# Substitutions in a minibinder against a Sphaerobacter PatA-like protein

## The starting design

The starting design was a 75-residue minibinder that laid two helices and part of the loop between them against its target, a PatA-like N-terminal domain-containing protein from Sphaerobacter. All structures, and all gains, losses and neutral outcomes, were computed rather than measured.

Target sequence, possibly a single domain of the protein: MDVRGSLSDFSVVDILQLFQISAKTGSLEVRDGQHTYVLYFDRGHISGAGASHWNLIAELRRIEWLAPEVREQLDLLKKDESNVGLSLIARALVTPAVWDQFVERQVETLIYPLFDLTQGEFIATVAVIPQVAPLRLDLVPQQVILNAARWQEELRRAEYAGAGPESVWQRAGTPGTGAGDDVILTLLTRPRSIDDLAAAAGLSVLATIERIRRLSREGWIEPVLPIHTPGTGAN

Starting binder sequence: MSRRERKLRLAESLTPFFAWVYELLDRRIERAANGEENEEEEEASGGFTGTLADLRARRREVMRYERRILRRVLS

Folding the sequences together gives this model.
């Protein structure tokens, strides 16, 4: 049984509420014209996610502070590994806390952007058996709706303050006043955007923004201003 | 396809979905009202659990959701 349509008629919020209130197992496919996103449901909870432009192992490889032993194990994982997170935690290669932080970033990539879509096509499919998802999750849809709204507001505030995901940062020429032991400083071997730093650190974008604001207040880092932006002549 | 035709197709796909949800939920409510509550319903139905009061509250919630969605879709 499928429910199909346009996001202009039946929003992602509506679809998440549909799965939650009906306690159904199945999937939601969303096409925004560039990419295909898939959410998986198990008895009304979001049980997984993926997208056409996204790969779990590739995202893990972006974390630059992982020990060489962890990186080698990522090379050994097969495409058919059913639960990468559980495997890494069981082998004591990452802690549950590190895995949870990494997952928060993946949710920002795979789920929260869907709530901004006012156009696009969807297919919601009811199934008997839960599908194996590329990223395994257990999220309450109503909580995700609330968290996405909070994420959007915090992101907007950061962008207004010049600390949005696209903003670029570098080490200041002089030492700061704090402890200076944040992993973000070690990753700033060159000017990098907040989004790039988040991926390299294995952190959510919001968590990275918070660290960037603190490091800037302490004088460790400074923003890199656009050199070729038409500043005041555009209307 | 026109906007009206697209909306009608969406409403037509939602109608049997809600009918199926009501059928399962009403069976759970009937069993709970007859004192056959909870022991085997969770296994058989795969989703609806709780007391008779919980099940009746869920039934009202589904009805409110359906009315809100169909009103908006068909407007």
């Amino acid at each position: 049984m499928d429910v199909r349509g346009s996001l202009s008629d039946f929003s992602v919020v509506d679809i998440l509420q549909l799965f939650q209130i009906s306690a159904k197992t199945g999937s939601l496919e969303v096409r925004d014209g560039q990419h295909t996103y898939v959410l998986y449901f198990d008895r009304g909870h979001i049980s997984g996610a993926g997208a056409s432009h996204w790969n779990l192992i590739a995202e893990l490889r972006r974390i630059e502070w992982l020990a060489p032993e962890v990186r080698e194990q990522l090379d050994l994982l097969k495409k058919d590994e059913s639960n990468v997170g559980l495997s890494l935690i069981a082998r004591a290669l990452v802690t549950p806390a590190v895995w949870d932080q990494f997952v928060e970033r993946q949710v920002e990539t795979l789920i929260y952007p869907l709530f901004d879509l006012t156009q696009g096509e969807f297919i919601a499919t009811v199934a008997v058996i839960p599908q194996v998802a590329p990223l395994r999750l257990d999220l309450v849809p109503q909580q995700v709706i609330l968290n996405a709204a909070r994420w959007q507001e915090e992101l907007r505030r950061a962008e207004y303050a010049g600390a949005g995901p696209e903003s670029v940062w570098q080490r200041a020429g002089t030492p700061g006043t704090g402890a200076g032991d944040d992993v973000i400083l070690t990753l700033l071997t060159r000017p990098r955007s907040i989004d790039d730093l988040a991926a390299a650190a294995g952190l959510s974008v919001l968590a990275t923004i918070e660290r960037i604001r603190r490091l800037s207040r302490e004088g460790w880092i400074e923003p890199v201003l656009p050199i070729h932006t038409p500043g005041t002549g555009a209307n | 396809m026109s906007r009206r035709e697209r909306k009608l197709r969406l409403a037509e796909s939602l109608t049997p979905f809600f009918a199926w949800v009501y059928e399962l939920l009403d069976r759970r409510i009937e069993r709970a009202a007859n004192g056959e509550e909870n022991e085997e319903e969770e296994e058989a139905s795969g989703g609806f659990t709780g007391t008779l009061a919980d099940l009746r509250a869920r039934r009202r919630e589904v009805m409110r959701y359906e009315r809100r969605i169909l009103r908006r879709v068909l407007s």

Helix 1 of the binder covered a largely hydrophobic surface. Its Leu10 rested on target Asp9 and Phe10, its Leu14 on target Val3, Phe10 and Leu18, and its Phe18 on target Leu18. Binder Phe17 reached across target Met1, Leu18, Ser22, Lys24 and Val126, while Val21 and the loop residue Phe48 met target Ser22.

On helix 2, binder Arg58, Glu61, Val62 and Tyr65 gathered around target Ile21, and Tyr65 also hydrogen-bonded to the backbone of target Asp14 and Leu18. Salt bridges joined binder Arg6 to target Asp9 and binder Arg72 to target Asp14.

Each design was made from, and compared with, the best sequence up to that point, called the parent sequence.

## P16E

The modelled interface improved with P16E, and this design became the parent sequence. Position 16 lay in helix 1, where proline and glutamate alike only grazed target Met1. Next door, binder Phe17 gained a contact with target Val3. Proline lacks the backbone NH used in helical hydrogen bonding, so its removal may have let the helix settle better against the target.

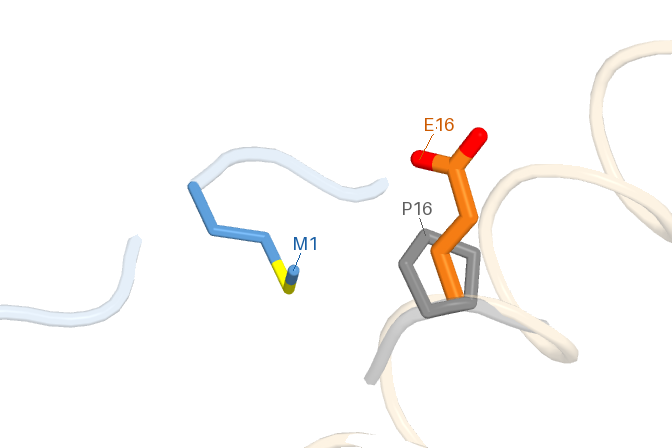
P16E beside target Met1, with the old side chain in gray, the new one in orange and the target in blue. Each close-up shows one of several predicted models, with close polar atoms joined by dashes; the text goes by what most predictions agree on, which may be fewer bonds.

## F18Y

F18Y was predicted to be strongly deleterious and was dropped. Either ring in helix 1 lay against target Leu18, but the contacts of helix 2 changed. Binder Tyr65 lost its packing on target Leu18 and gained a hydrogen bond to target Gln17, while binder Arg58 gained one to the backbone of target Gln20. The added hydroxyl may have been costly to accommodate in a hydrophobic spot, and the new hydrogen bonds evidently did not compensate.

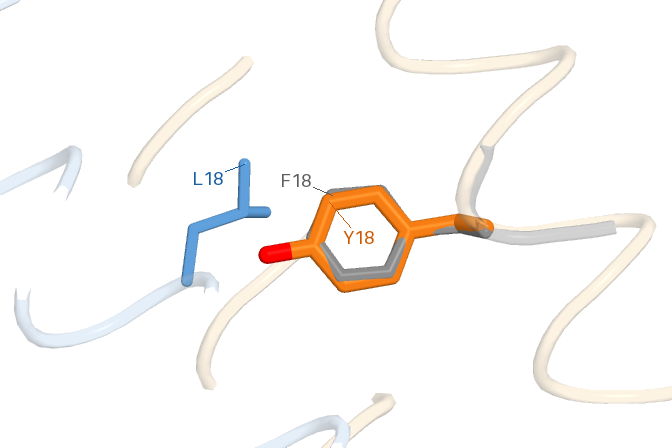
F18Y and target Leu18.

## W20M

With W20M, the modelled interface improved, and the substitution joined P16E in the parent sequence. Just before the change, binder Trp20 in helix 1 lay against target Met1, Lys24 and Val126, and methionine kept the same partners. The contacts therefore did not explain the gain, although a slimmer, flexible side chain may have fitted this surface more easily than a rigid indole.

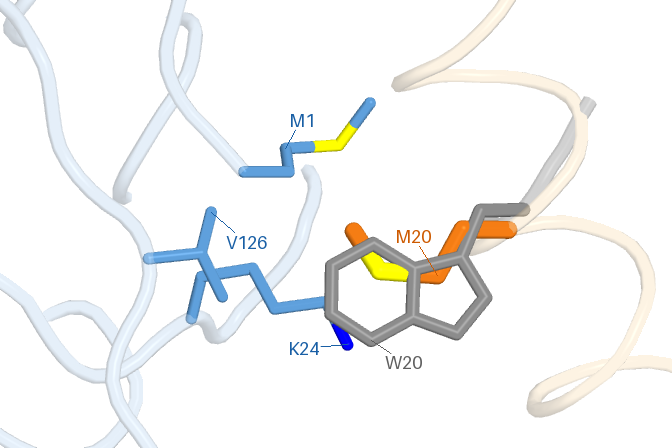
W20M with target Met1, Lys24 and Val126.

## E16V

E16V was predicted to be neutral, so Glu16 stayed. In this parent sequence the glutamate rested against target Met1, as did the valine replacing it. Binder Met20 lost contact with target Lys24, and binder Tyr65 lost its hydrogen bond to the backbone of target Leu18, without evident net cost. A negative charge at position 16 appeared unnecessary.

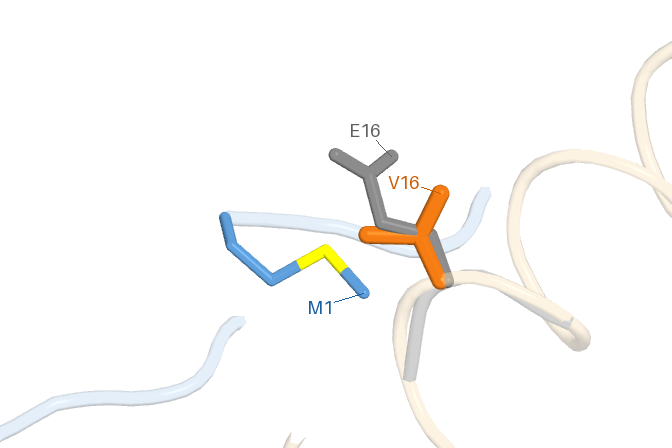
E16V next to target Met1.

## L10Y

The modelled interface deteriorated sharply with L10Y, and the design was set aside. Binder Leu10 had fitted against target Asp9 and Phe10. The tyrosine design could not be placed reliably, so its contacts could not be interpreted. One possibility is that a large ring with a polar tip did not fit the space that leucine occupied.

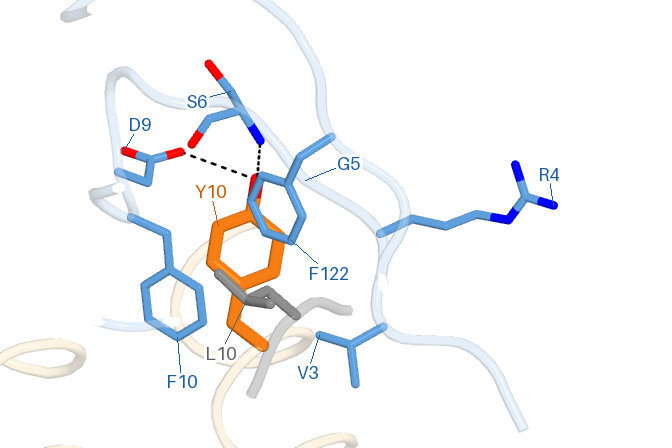
L10Y with nearby target residues, including Val3, Asp9, Phe10 and Phe122.

## E61D

E61D left the modelled interface about as good as before and was not kept. Binder Glu61 in helix 2 had leaned on target Ile21, whereas aspartate, one methylene shorter, scarcely reached it. That contact probably contributed little, perhaps because other helix 2 residues also covered the isoleucine.

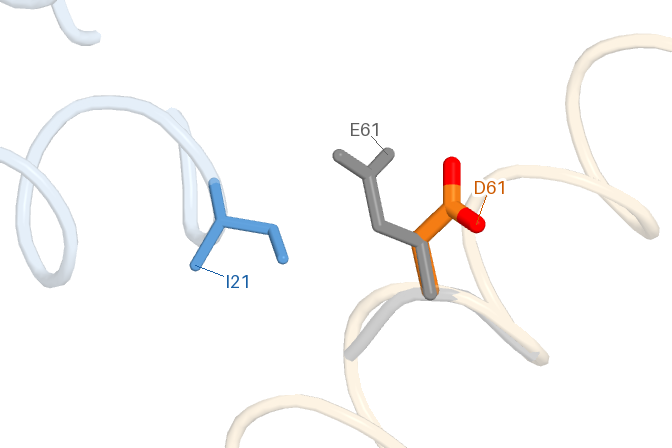
E61D beside target Ile21.

## E16N

The prediction for E16N was neutral, and the parent sequence stood. Asparagine made only a marginal contact with target Met1, on which glutamate had rested, and binder Ile69 lost its contact with target Asp14. Acidic, hydrophobic and neutral polar residues had now performed alike here, suggesting that the benefit of P16E came mainly from removing proline.

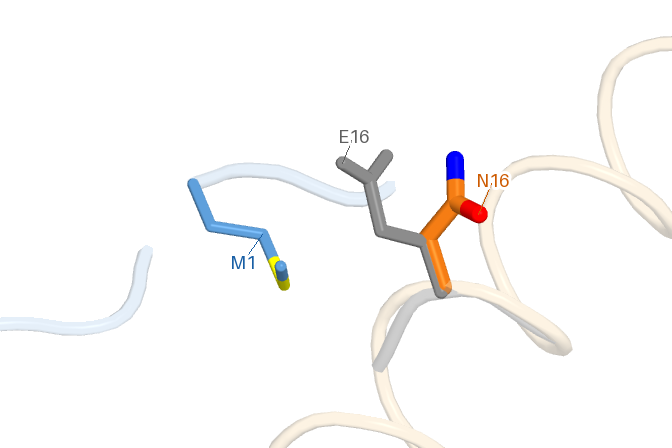
E16N and target Met1.

## G46L

G46L, in the loop between the helices, was predicted to make no appreciable difference and was not adopted. Glycine had brushed target Ser22 and Ala23, while leucine brushed target Arg43 instead. A hydrophobic side chain generally helps when it becomes buried, and this one seemed to find no pocket.

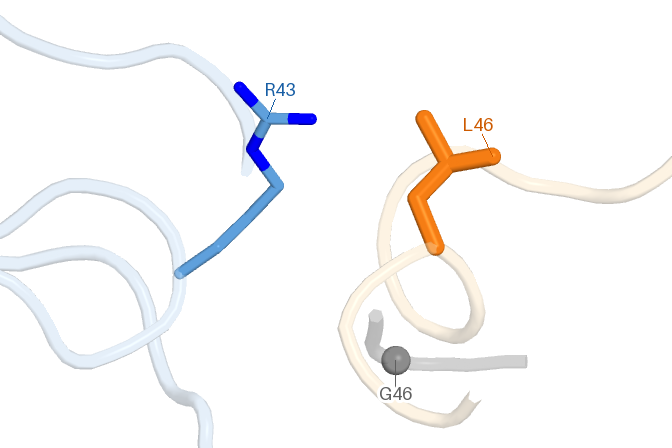
G46L near target Arg43, with the old binder superimposed on the new pose.

## V73H

V73H was predicted to be deleterious, so valine was retained. Near the end of helix 2, binder Val73 had hardly touched target Asp9 and Phe10. Histidine pressed against both and hydrogen-bonded to the backbone of that aspartate, while binder Tyr65 lost its bond to the backbone of target Leu18. The same bond had vanished harmlessly with E16V, so its loss was a poor explanation. Crowding or partial burial of the polar ring may have outweighed the added contacts.

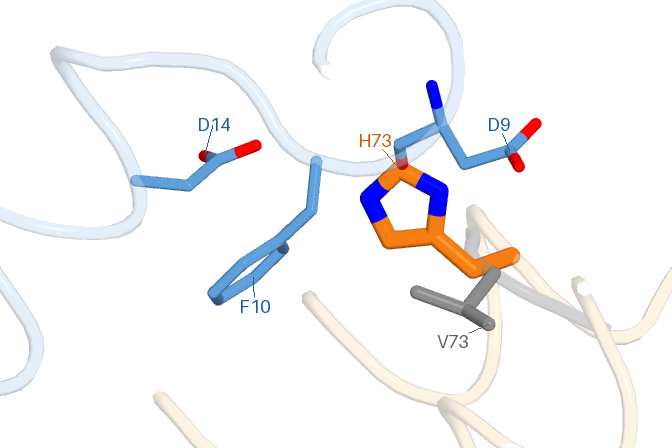
V73H with target Asp9, Phe10 and Asp14.

## L24K

L24K had an essentially neutral predicted effect and was not carried forward. Binder Leu24 in helix 1 had made glancing contact with target Lys24, and the new lysine put a second positive charge close to it. Binder Met20 also lost contact with that target lysine, and binder Tyr65 lost its backbone bond to target Leu18. Solvent exposure and side-chain flexibility may have softened the repulsion.

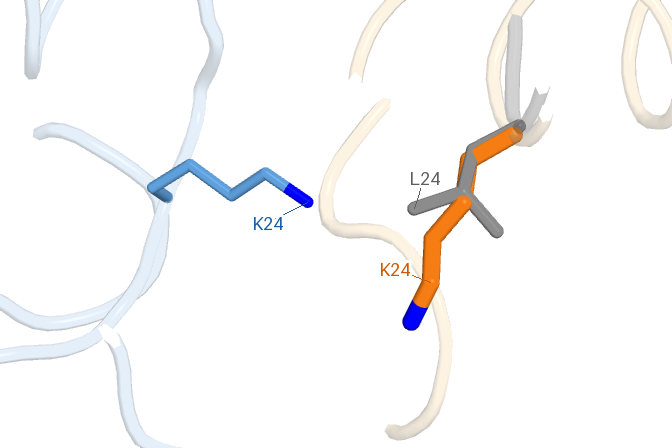
Binder substitution L24K opposite target Lys24.

## L24M

The modelled interface neither improved nor deteriorated appreciably with L24M, and leucine remained. Like leucine, methionine only skimmed target Lys24, and the bond from binder Tyr65 to the target Leu18 backbone was again absent. Exchanging one nonpolar side chain for another apparently offered the charged neighbour nothing new.

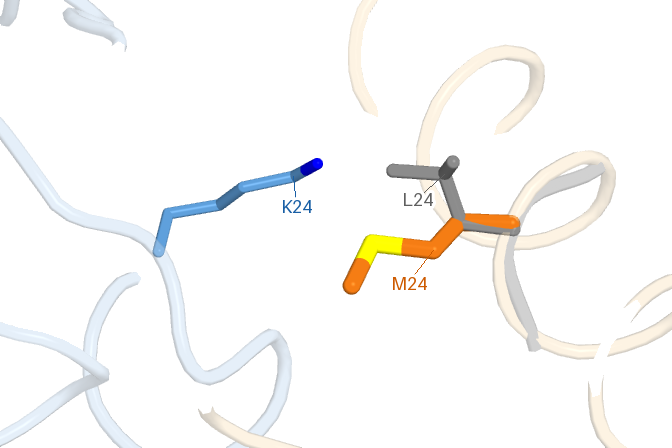
Binder substitution L24M beside target Lys24.

## L10V

L10V caused a large deterioration in the modelled interface and was discarded. Valine kept leucine's contact with target Phe10 but no longer reached target Asp9, and binder Met20 lost contact with target Lys24. Shorter and branched at its beta carbon, valine may have filled the site poorly and suited the helix less well. Together with L10Y, this pointed to a narrow preference for size and shape.

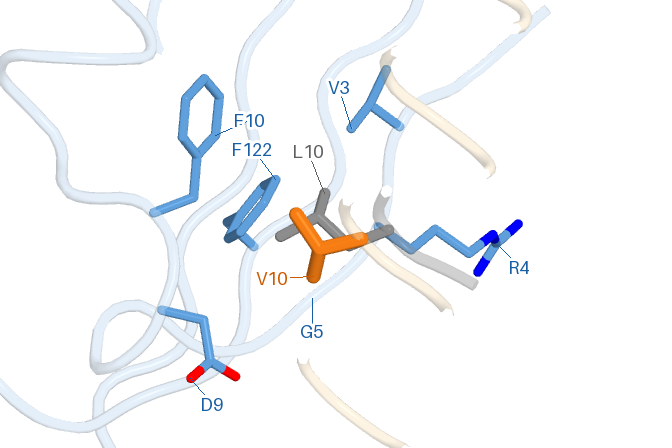
L10V with surrounding target residues, including Val3, Asp9, Phe10 and Phe122.

## E61R

The charge reversal E61R was predicted to be neutral, leaving the parent sequence unchanged. Arginine made only slight contact with target Ile21, against which glutamate had packed. Since aspartate had also been tolerated, neither length nor sign of charge seemed important at binder position 61.

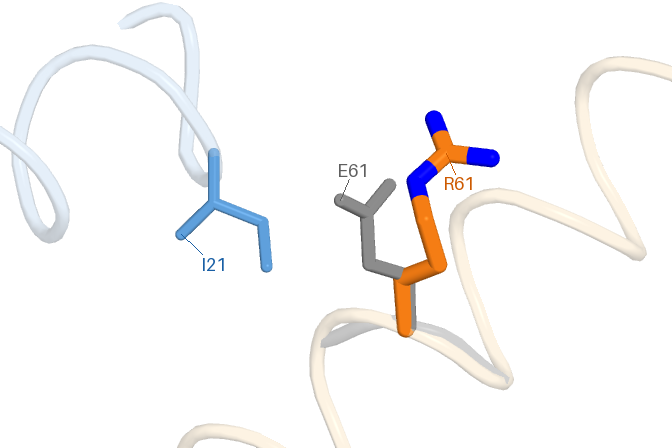
E61R next to target Ile21.

## K7H+F17I

The modelled interface deteriorated with K7H+F17I, and neither helix 1 substitution was kept. Binder His7 preserved lysine's packing on target Asp9 and added a hydrogen bond to it. Binder Ile17 still met target Met1 and Val3, but gave up phenylalanine's contacts with target Leu18, Ser22, Lys24 and Val126. Binder Leu14 also lost target Val3 and Leu18, and binder Tyr65 lost its bond to the latter's backbone. Removal of the broad aromatic ring was the likelier cause, but neither substitution was tested alone.

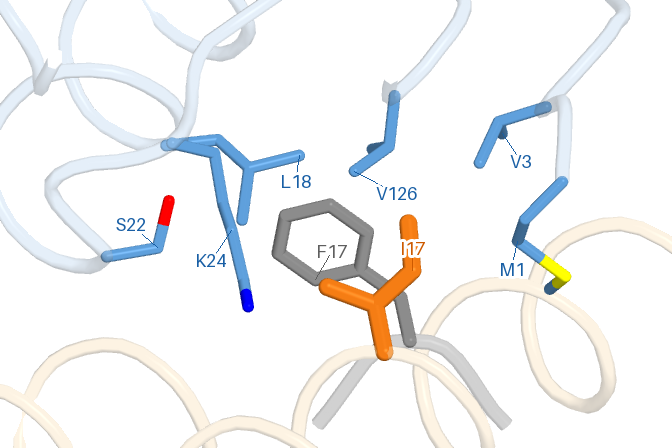
F17I among target Met1, Val3, Leu18, Ser22, Lys24 and Val126.

## R6H

R6H came out neutral in the prediction, and arginine stayed. Binder Arg6, early in helix 1, had formed a salt bridge with target Asp9, whereas histidine had no persistent target contact. Exposed ion pairs often contribute little because water competes for both charges, which may have been the case here.

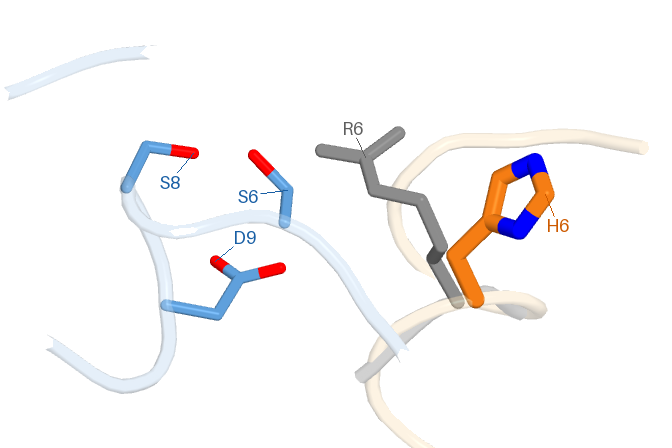
R6H with target Ser6, Ser8 and Asp9.

## L24Q+R72K

L24Q+R72K was predicted to be beneficial, and both substitutions entered the parent sequence. Binder Gln24 hydrogen-bonded to target Lys24, which leucine had only grazed, and binder Lys72 in helix 2 maintained arginine's salt bridge to target Asp14. Glutamine's amide oxygen offered a good acceptor that leucine, lysine and methionine lacked. This was a plausible source of the gain, though the effects of the two substitutions were not separated. Binder Leu10 meanwhile lost contact with target Asp9, suggesting that this loss alone had not caused the L10V result.

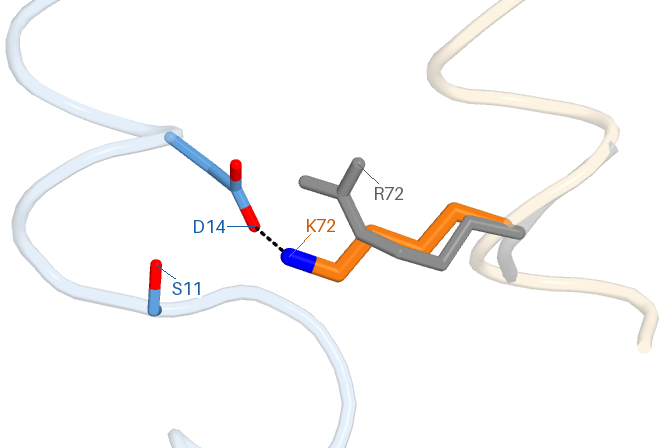
R72K with target Ser11 and Asp14.

## The resulting design

The best design carried P16E+W20M+L24Q+R72K. Its modelled interface was greatly improved over the start and was predicted with confidence.

Its sequence: MSRRERKLRLAESLTEFFAMVYEQLDRRIERAANGEENEEEEEASGGFTGTLADLRARRREVMRYERRILRKVLS

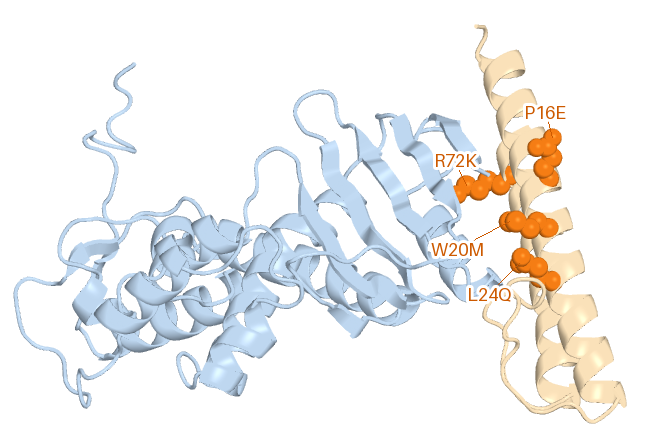
The whole complex, with the target in pale blue, the binder in pale orange and side chains that differ from the start as orange spheres.

## What the predictions favored for this target

The predictions favored a closely fitted hydrophobic face on binder helix 1: leucine at positions 10 and 14 and phenylalanine at 17 and 18, over the patch around target Val3, Phe10 and Leu18. Methionine was preferred to tryptophan at binder position 20, and position 16 accepted varied replacements for proline. Binder Phe48, Arg58, Val62, Tyr65 and Ile69 also held contacts in both the starting and best designs, although alternatives to them, and to Leu14, were not tried.

Among polar contacts, the favored combination was binder Gln24 facing target Lys24 with binder Lys72 facing target Asp14. Binder positions 6, 46 and 61 tolerated the substitutions tested.

The predictions argued most strongly against tyrosine or valine at binder position 10 and tyrosine at 18, and also against histidine at 73 and the pair K7H+F17I. Several of these added hydrogen bonds and still fared worse, so new polar contacts appeared worth seeking at the rim, with the hydrophobic centre left intact.